# A nanobody against the helical face of KhpA

The helical face of KhpA, an RNA-binding protein from Alicyclobacillus, sets greasy side chains among lysines, arginines and small polar groups. A binder has to cover the hydrophobic surface without leaving its polar neighbours short of water or hydrogen-bond partners. Every structure and binding effect described here was predicted by computation, not measured.

Target sequence: MEKLIRFLVEAIVDYPQDIQIDAHTIDGGSVTYRLYVHPDDVGKVIGRQGRIVKSLRQILAASAHRQGLRVQLEIEAKR

Starting nanobody: QVQLVESGGGVVQAGGSLRLSCAASGSIDNILVMAWYRQAPGNVRRLVAAIIVVNDVANYEDSVRGRFTISRDNAENTVSLQMNSLKPEDTAIYYCNVKQVDDDGIDPYDSWGQGTQVTVSS

Structure prediction before any mutation:
């Protein structure tokens, strides 16, 4: 899942070199991915009315379902 | 495998317009993103615009926002880039890019076109 998240986010951000992704397993079937991006890219990843992050979550949910996983995506500014 | 064919590049004066087109053929299932990148001389390839297929939401590099419009024709698997108010700094080779996952929905991969030259003269 980390590889897919990075792959999609690279098509959205201006500073792909600042992409960092942390995975946090909650239980055997649930994972939270915390995506860090350049502060100037946070708005791009979220998008107007959250449309970009909604699109990302839809794609990730479909991929996670095929792997028997539940995935949450959280967006943070890289500090 | 996806094959990408770009067209529409050329030479134009500053302030002019061009429309790039990219037709995707072959294994076109599971396309997630259709995009345009550009590479200016001496620089790395950088994103210009992308459209996320699931809900047709477009994303643009800051320097082209308001001047460029990315669009997709679902029936023909074609992505286009309308470029208005062109500036000399827009001079680059423009590449079509398609991002997919495999049939299992697990492994992502890119496909790239050969590139089309856009030259904006002063």
């Amino acid at each position: 899942m980390e590889k897919l998240i990075r792959f999609l986010v690279e098509a959205i951000v201006d500073y792909p070199q600042d992409i960092q992704i942390d995975a946090h397993t909650i239980d055997g079937g649930s994972v939270t991915y915390r995506l860090y991006v350049h502060p100037d890219d946070v708005g791009k990843v979220i998008g107007r009315q959250g449309r970009i992050v909604k699109s990302l979550r839809q794609i990730l949910a479909a991929s996670a379902h095929r792997q028997g996983l539940r995935v949450q995506l959280e967006i943070e500014a890289k500090r | 495998q996806v094959q990408l064919v770009e067209s529409g590049g050329g030479v134009v004066q500053a302030g002019g317009s061009l429309r790039l087109s990219c037709a995707a053929s072959g294994s076109i299932d599971n396309i997630l993103v259709m995009a345009w990148y550009r590479q200016a001389p001496g620089n790395v390839r950088r994103l210009v615009a992308a459209i996320i297929v699931v809900n047709d939401v477009a994303n643009y590099e800051d320097s082209v926002r308001g001047r460029f419009t990315i669009s997709r024709d679902n029936a023909e698997n074609t992505v286009s880039l309308q470029m208005n108010s062109l500036k000399p700094e827009d001079t680059a080779i423009y590449y079509c890019n398609v991002k997919q996952v495999d049939d299992d929905g697990i492994d992502p991969y890119d496909s790239w076109g050969q590139g089309t030259q856009v030259t904006v003269s002063s």

Residues are numbered sequentially along each chain, not by an antibody scheme. Each trial mutated the best nanobody so far, called the reference, and was compared with it.

## The CDR1 and CDR2 surface

The first trial, A50I + A58M, was predicted to stabilize the complex and became the reference. In CDR2, Ala50 had only grazed target Ala11, whereas the longer isoleucine rested against it. Position 58 stayed peripheral, trading a faint contact with target Ile52 for one with Arg51. Better cover of Ala11 is a plausible cause, though neither mutation was tested alone.

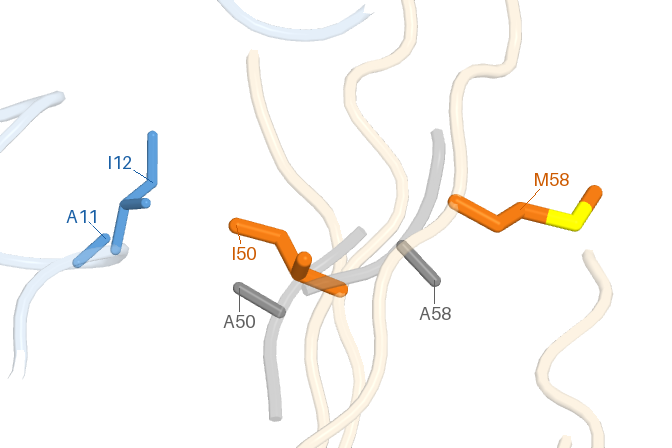
A50I + A58M near target Ala11 and Ile12, with old side chains gray, new ones orange and target residues blue. Only one of the repeated predictions is pictured each time, with dashes for its possible hydrogen bonds; the text follows the consensus of the predictions, so the two can differ.

With L32I + V57A, predicted affinity was higher again, and both were kept. Position 32 in CDR1 still touched target Leu8 and Ile59, and position 57 in CDR2 still touched target Arg51 and Ile52. Binder Asn55 swapped its hydrogen bond to Gln58 for one to the Arg51 backbone, so the smaller alanine may have let the loop settle differently.

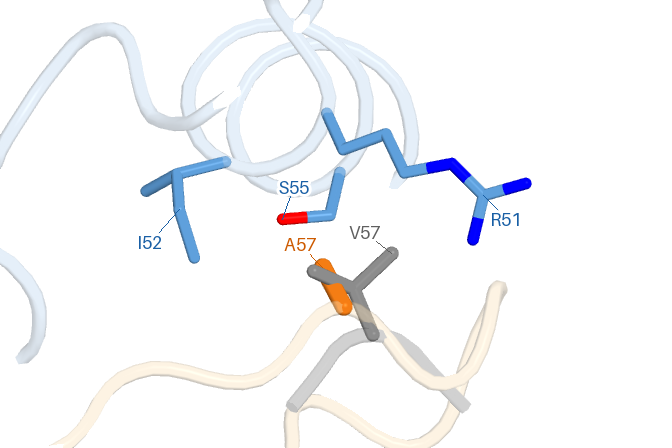
V57A beside target Arg51, Ile52 and Ser55.

## Around target Leu4, Phe7 and Ile59

K99R weakened the modelled interaction. Lys99 in CDR3 had lain against target Phe7 and Ala11, and arginine kept those contacts while adding a hydrogen bond to the Phe7 backbone. The contacts do not explain the loss, although a guanidinium group may be costly to strip of water beside a hydrophobic patch.

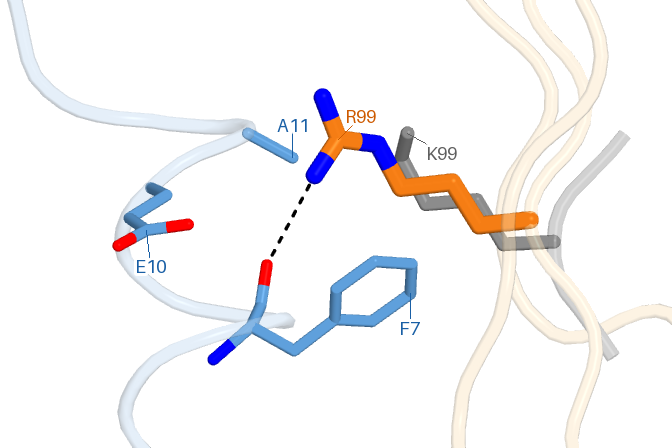
K99R beside target Phe7, Glu10 and Ala11.

K99R + V101Y was predicted to destabilize the complex severely. Arginine behaved as before, and tyrosine pressed against target Leu4, which valine had hardly reached. Further along CDR3, Gly105 lost its backbone hydrogen bond to target Ser63 and Ile106 left Gln67. Since the drop exceeded that of K99R alone, the large ring may have displaced the loop.

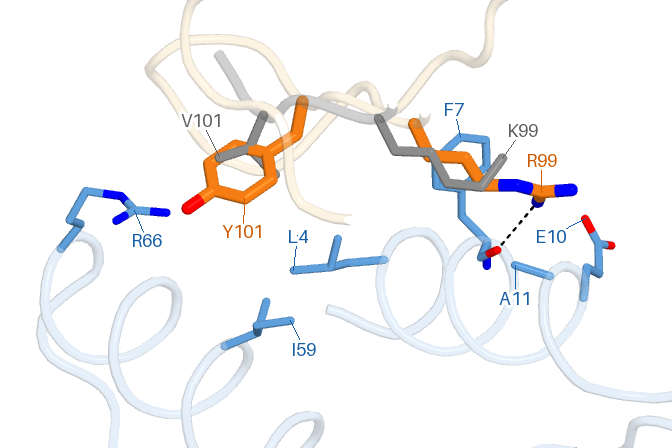
K99R + V101Y among target Leu4, Phe7, Ala11 and Arg66.

Predicted affinity was also far lower for V54I + K99R. In CDR2, isoleucine retained valine's contacts with target Ser55 and Gln58 and reached Ile59 too, while Arg99 again bonded to the Phe7 backbone. The comparison with K99R alone suggests that the extra methyl group was a burden despite its added contact.

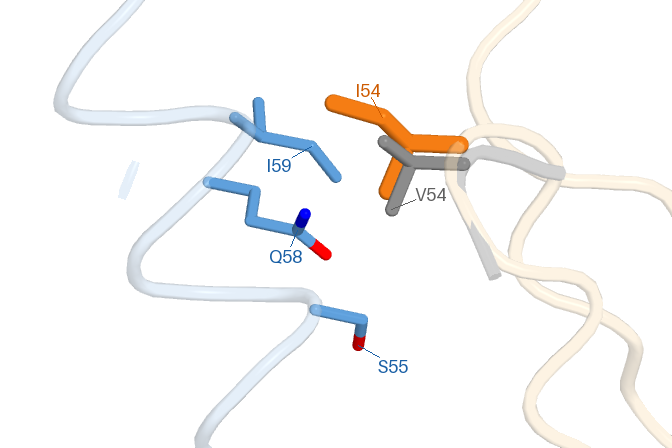
V54I facing target Ser55, Gln58 and Ile59.

## Polar partners from Arg51 to Gln67

A57N + I106L made the modelled interaction much weaker. Asn57 formed hydrogen bonds with target Ser55 and the Arg51 backbone, but gave up alanine's contact with target Ile52, and binder Asn55 lost its own bond to Arg51. Leu106 touched Gln67 as isoleucine had. The new hydrogen bonds may simply have displaced existing interactions, but either mutation could be responsible.

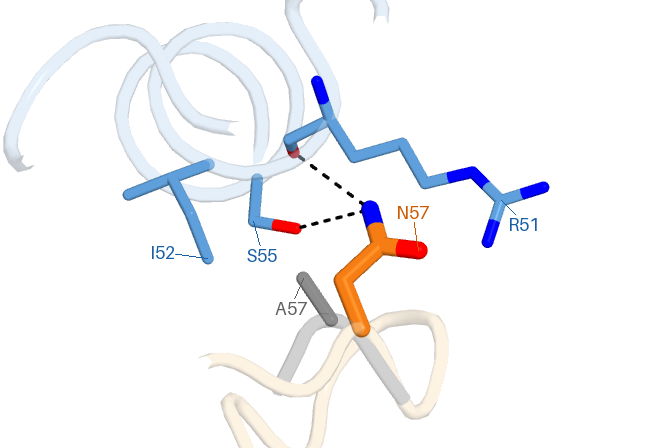
A57N next to target Arg51, Ile52 and Ser55.

For V101Y + D103H, predicted affinity was lower. Tyrosine again leaned on target Leu4, while histidine made no lasting contact where Asp103 had formed a backbone hydrogen bond with target Arg66. Binder Ile106 left Gln67, as it had with the earlier tyrosine, and Pro108 left Lys3. This again suggests a disturbed CDR3.

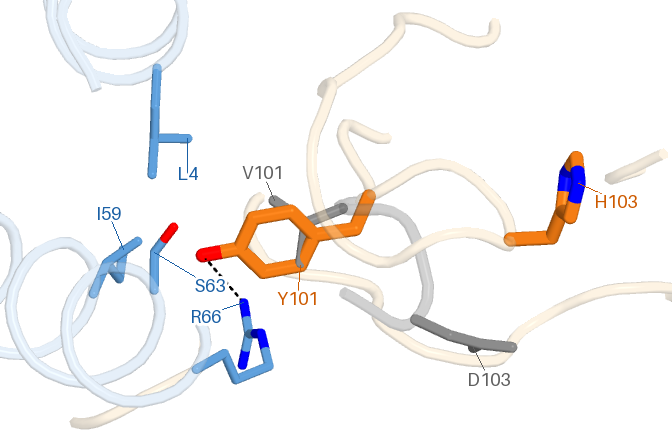
V101Y + D103H with target Leu4, Ser63 and Arg66.

N55D + K99R was predicted to destabilize the complex. Aspartate exchanged asparagine's bond to the target Arg51 backbone for hydrogen bonds with Ser55 and Gln58, and Arg99 made its usual bond to Phe7. K99R alone had produced a broadly similar decline, so this trial said little about the aspartate.

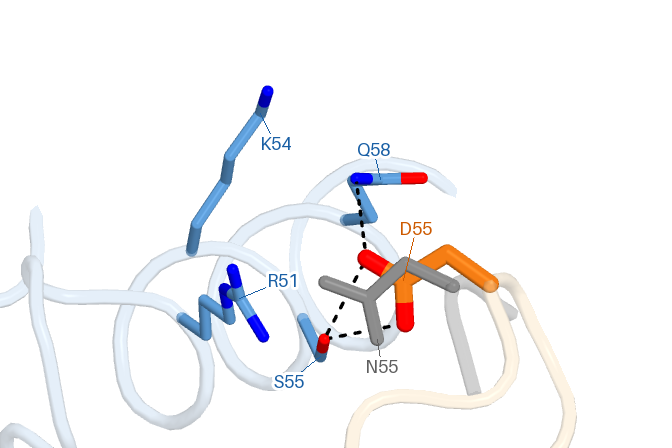
N55D near target Arg51, Ser55 and Gln58.

The modelled interaction weakened sharply with N55F + D103E. Phe55 lay against target Ser55 and Ile59 and bonded to Arg51 through its own backbone, but its ring had no polar group to offer. Glu103 only brushed target Arg66, without the earlier hydrogen bond. Either change could have contributed.

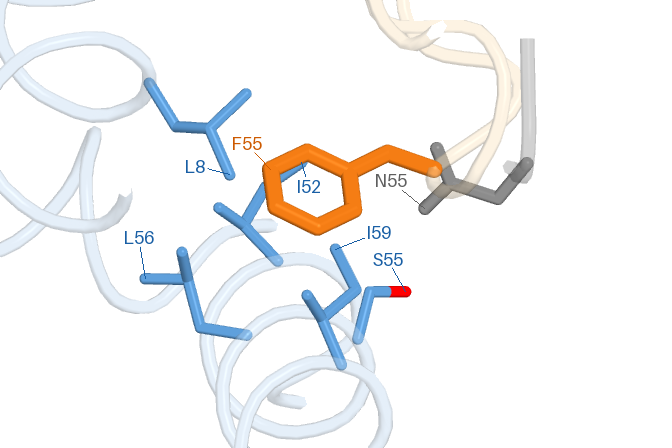
N55F, with the old binder laid onto the new pose, near target Ile52, Ser55 and Ile59.

## The Ile12 and Lys44 patch

N59F raised predicted affinity and gave a new reference. In the preceding reference, this CDR2 asparagine had scarcely touched target Lys44. Phenylalanine settled against both Ile12 and Lys44, whose long hydrocarbon stem can support a ring. This mutation came alone, and the added hydrophobic cover apparently outweighed the loss of binder contacts with target Ile52 and Ala11.

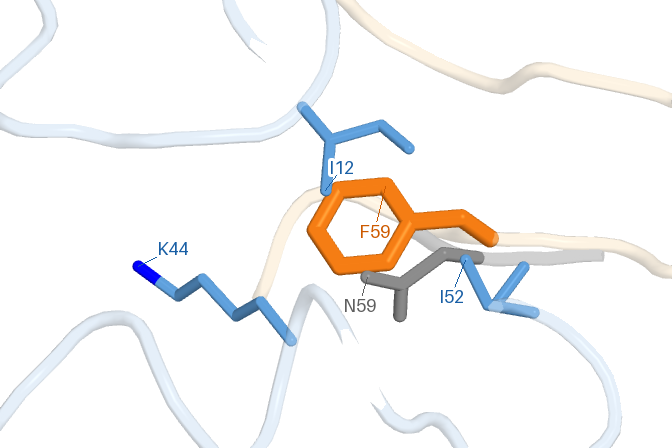
N59F against target Ile12, Lys44 and Ile52.

F59W + Y109F was predicted to destabilize the complex greatly. Tryptophan lost the contact with target Ile12 and only skimmed Lys44, while position 109 in CDR3 remained at the fringe of Phe7. The larger indole probably fitted poorly, though removing the tyrosine hydroxyl may also have mattered.

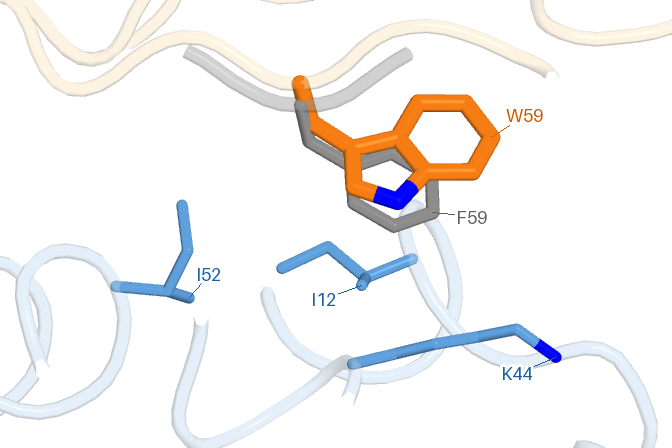
F59W beside target Ile12, Lys44 and Ile52.

## Charged side chains near Phe7, Lys3 and Gln58

Tried on the Phe59 reference, K99R lowered predicted affinity. Lysine now touched only target Phe7, and arginine once more added a hydrogen bond to that residue's backbone. The same result in a second background suggested a real preference for lysine in the models.

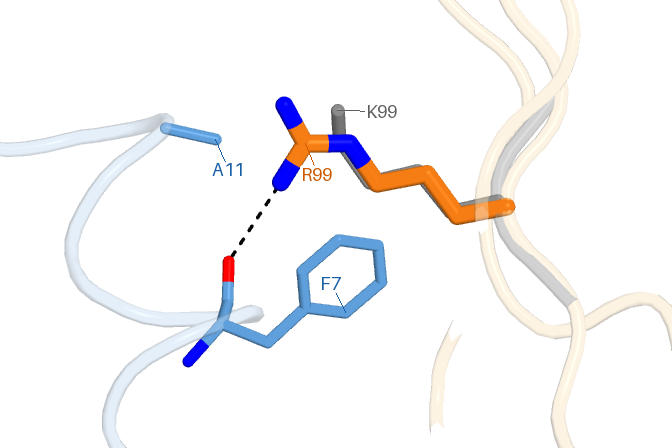
K99R near target Phe7 and Ala11.

N55D + D107E strengthened the modelled interaction, and the pair was carried forward. Asn55 had by now merely rested against target Ser55, whereas aspartate formed hydrogen bonds with Ser55 and Gln58. In CDR3, Glu107 kept aspartate's salt bridge to target Lys3 and also lay along that residue, presumably using its extra methylene. Both changes made chemical sense, and their shares could not be separated.

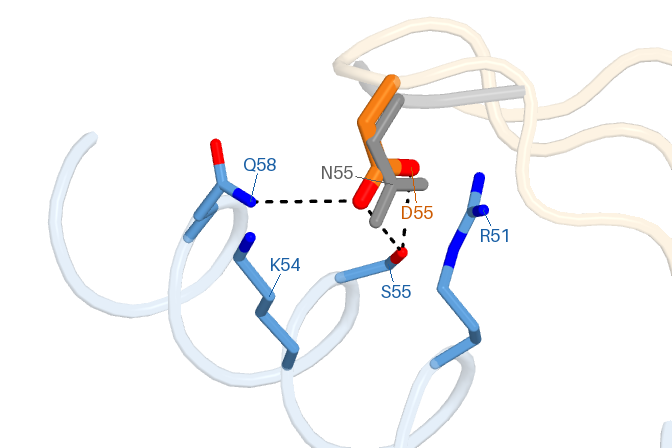
N55D with target Lys54, Ser55 and Gln58.

## Side-chain shape along the helices

Predicted affinity fell steeply with I52L + K99R. Binder Ile52 had touched target Ser55 and Ile59, while leucine shifted to target Ile52 and Ser55. Arg99 bonded to the Phe7 backbone and reached Ala11. Arginine alone had cost less on earlier references, hinting that the branching of isoleucine suited this CDR2 position.

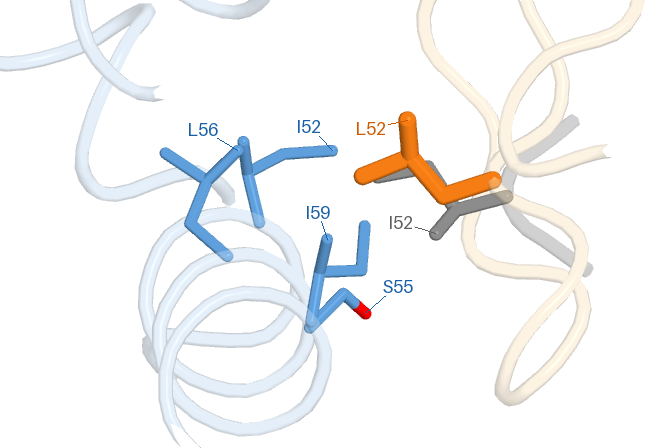
I52L among target Ile52, Ser55 and Ile59.

V54I + Y109V gave a far weaker modelled interaction. This time Ile54 touched target Gln58 but lost valine's contact with Ser55. Val109, like tyrosine, hardly met target Phe7. The contacts explain little of so large a drop, although the tyrosine ring may have supported CDR3 internally.

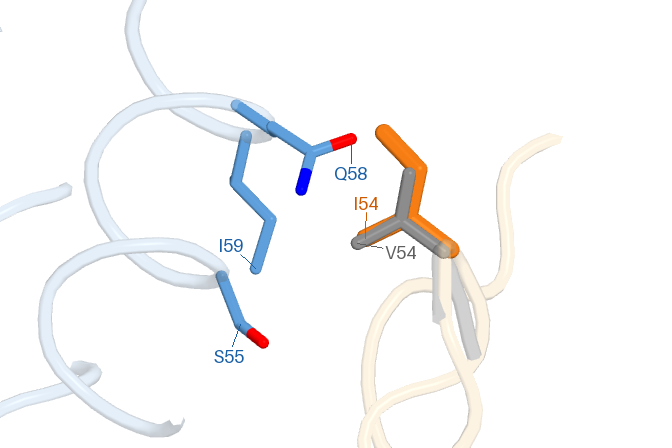
V54I alongside target Ser55, Gln58 and Ile59.

F59K + P108K was predicted to destabilize the complex strongly. Lys59 still touched target Ile12 and Lys44 and added target Ile52, but brought a positive charge close to another lysine. Pro108 had nestled against target Lys3, Leu4 and Phe7, whereas Lys108 only grazed Phe7. Binder Val101 and Ile106 also lost their contacts, so charge repulsion and a looser CDR3 are both plausible causes.

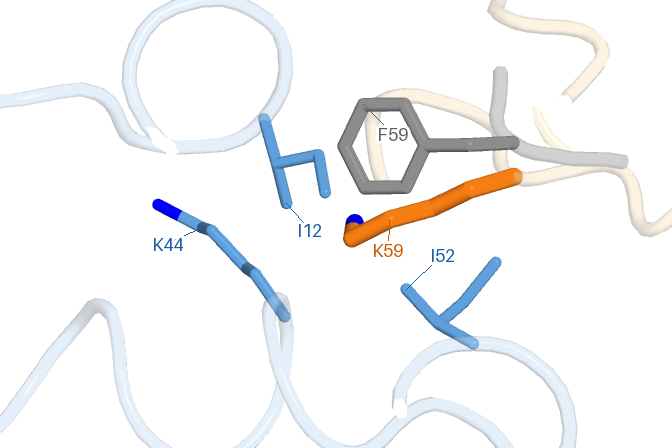
F59K next to target Ile12, Lys44 and Ile52.

## What KhpA wants from a binder

The best design carried L32I + A50I + N55D + V57A + A58M + N59F + D107E. Its predicted affinity was far higher than the starting nanobody's, and its interface was modelled with confidence.

Final nanobody: QVQLVESGGGVVQAGGSLRLSCAASGSIDNIIVMAWYRQAPGNVRRLVAIIIVVDDAMFYEDSVRGRFTISRDNAENTVSLQMNSLKPEDTAIYYCNVKQVDDDGIEPYDSWGQGTQVTVSS

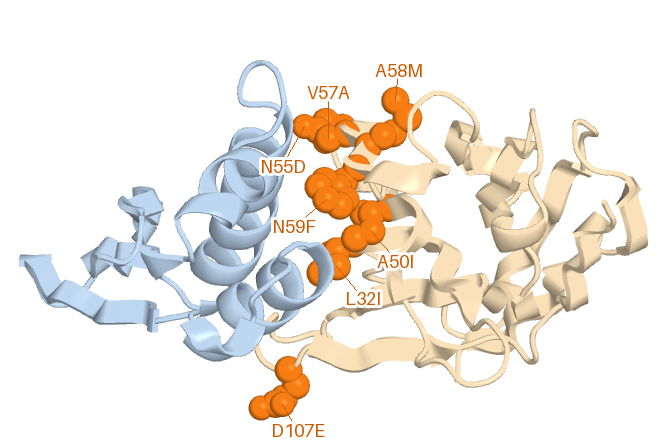
The final complex, with the target pale blue, the binder pale orange and side chains that differ from the start as orange spheres.

The predictions favor well-fitted hydrophobic side chains in CDR1 and CDR2: Phe59 over target Ile12 and Lys44, binder Ile32 and Ile52 against target Ile59, and compact Val54 beside Ser55 and Gln58. In CDR3 they favor Lys99, Val101 and Pro108 around target Leu4 and Phe7, with Gly105 and Ile106 holding Ser63 and Gln67. Acidic groups appear to suit binder position 55, facing Ser55 and Gln58, and position 107, facing Lys3.

The clearest thing to avoid is arginine at binder position 99. Tyrosine at 101, isoleucine at 54, leucine at 52, tryptophan or lysine at 59 and lysine at 108 were also disfavored, though only in combinations. An extra hydrogen bond or a larger side chain often accompanied lower predicted affinity, so each addition is best judged by what it displaces.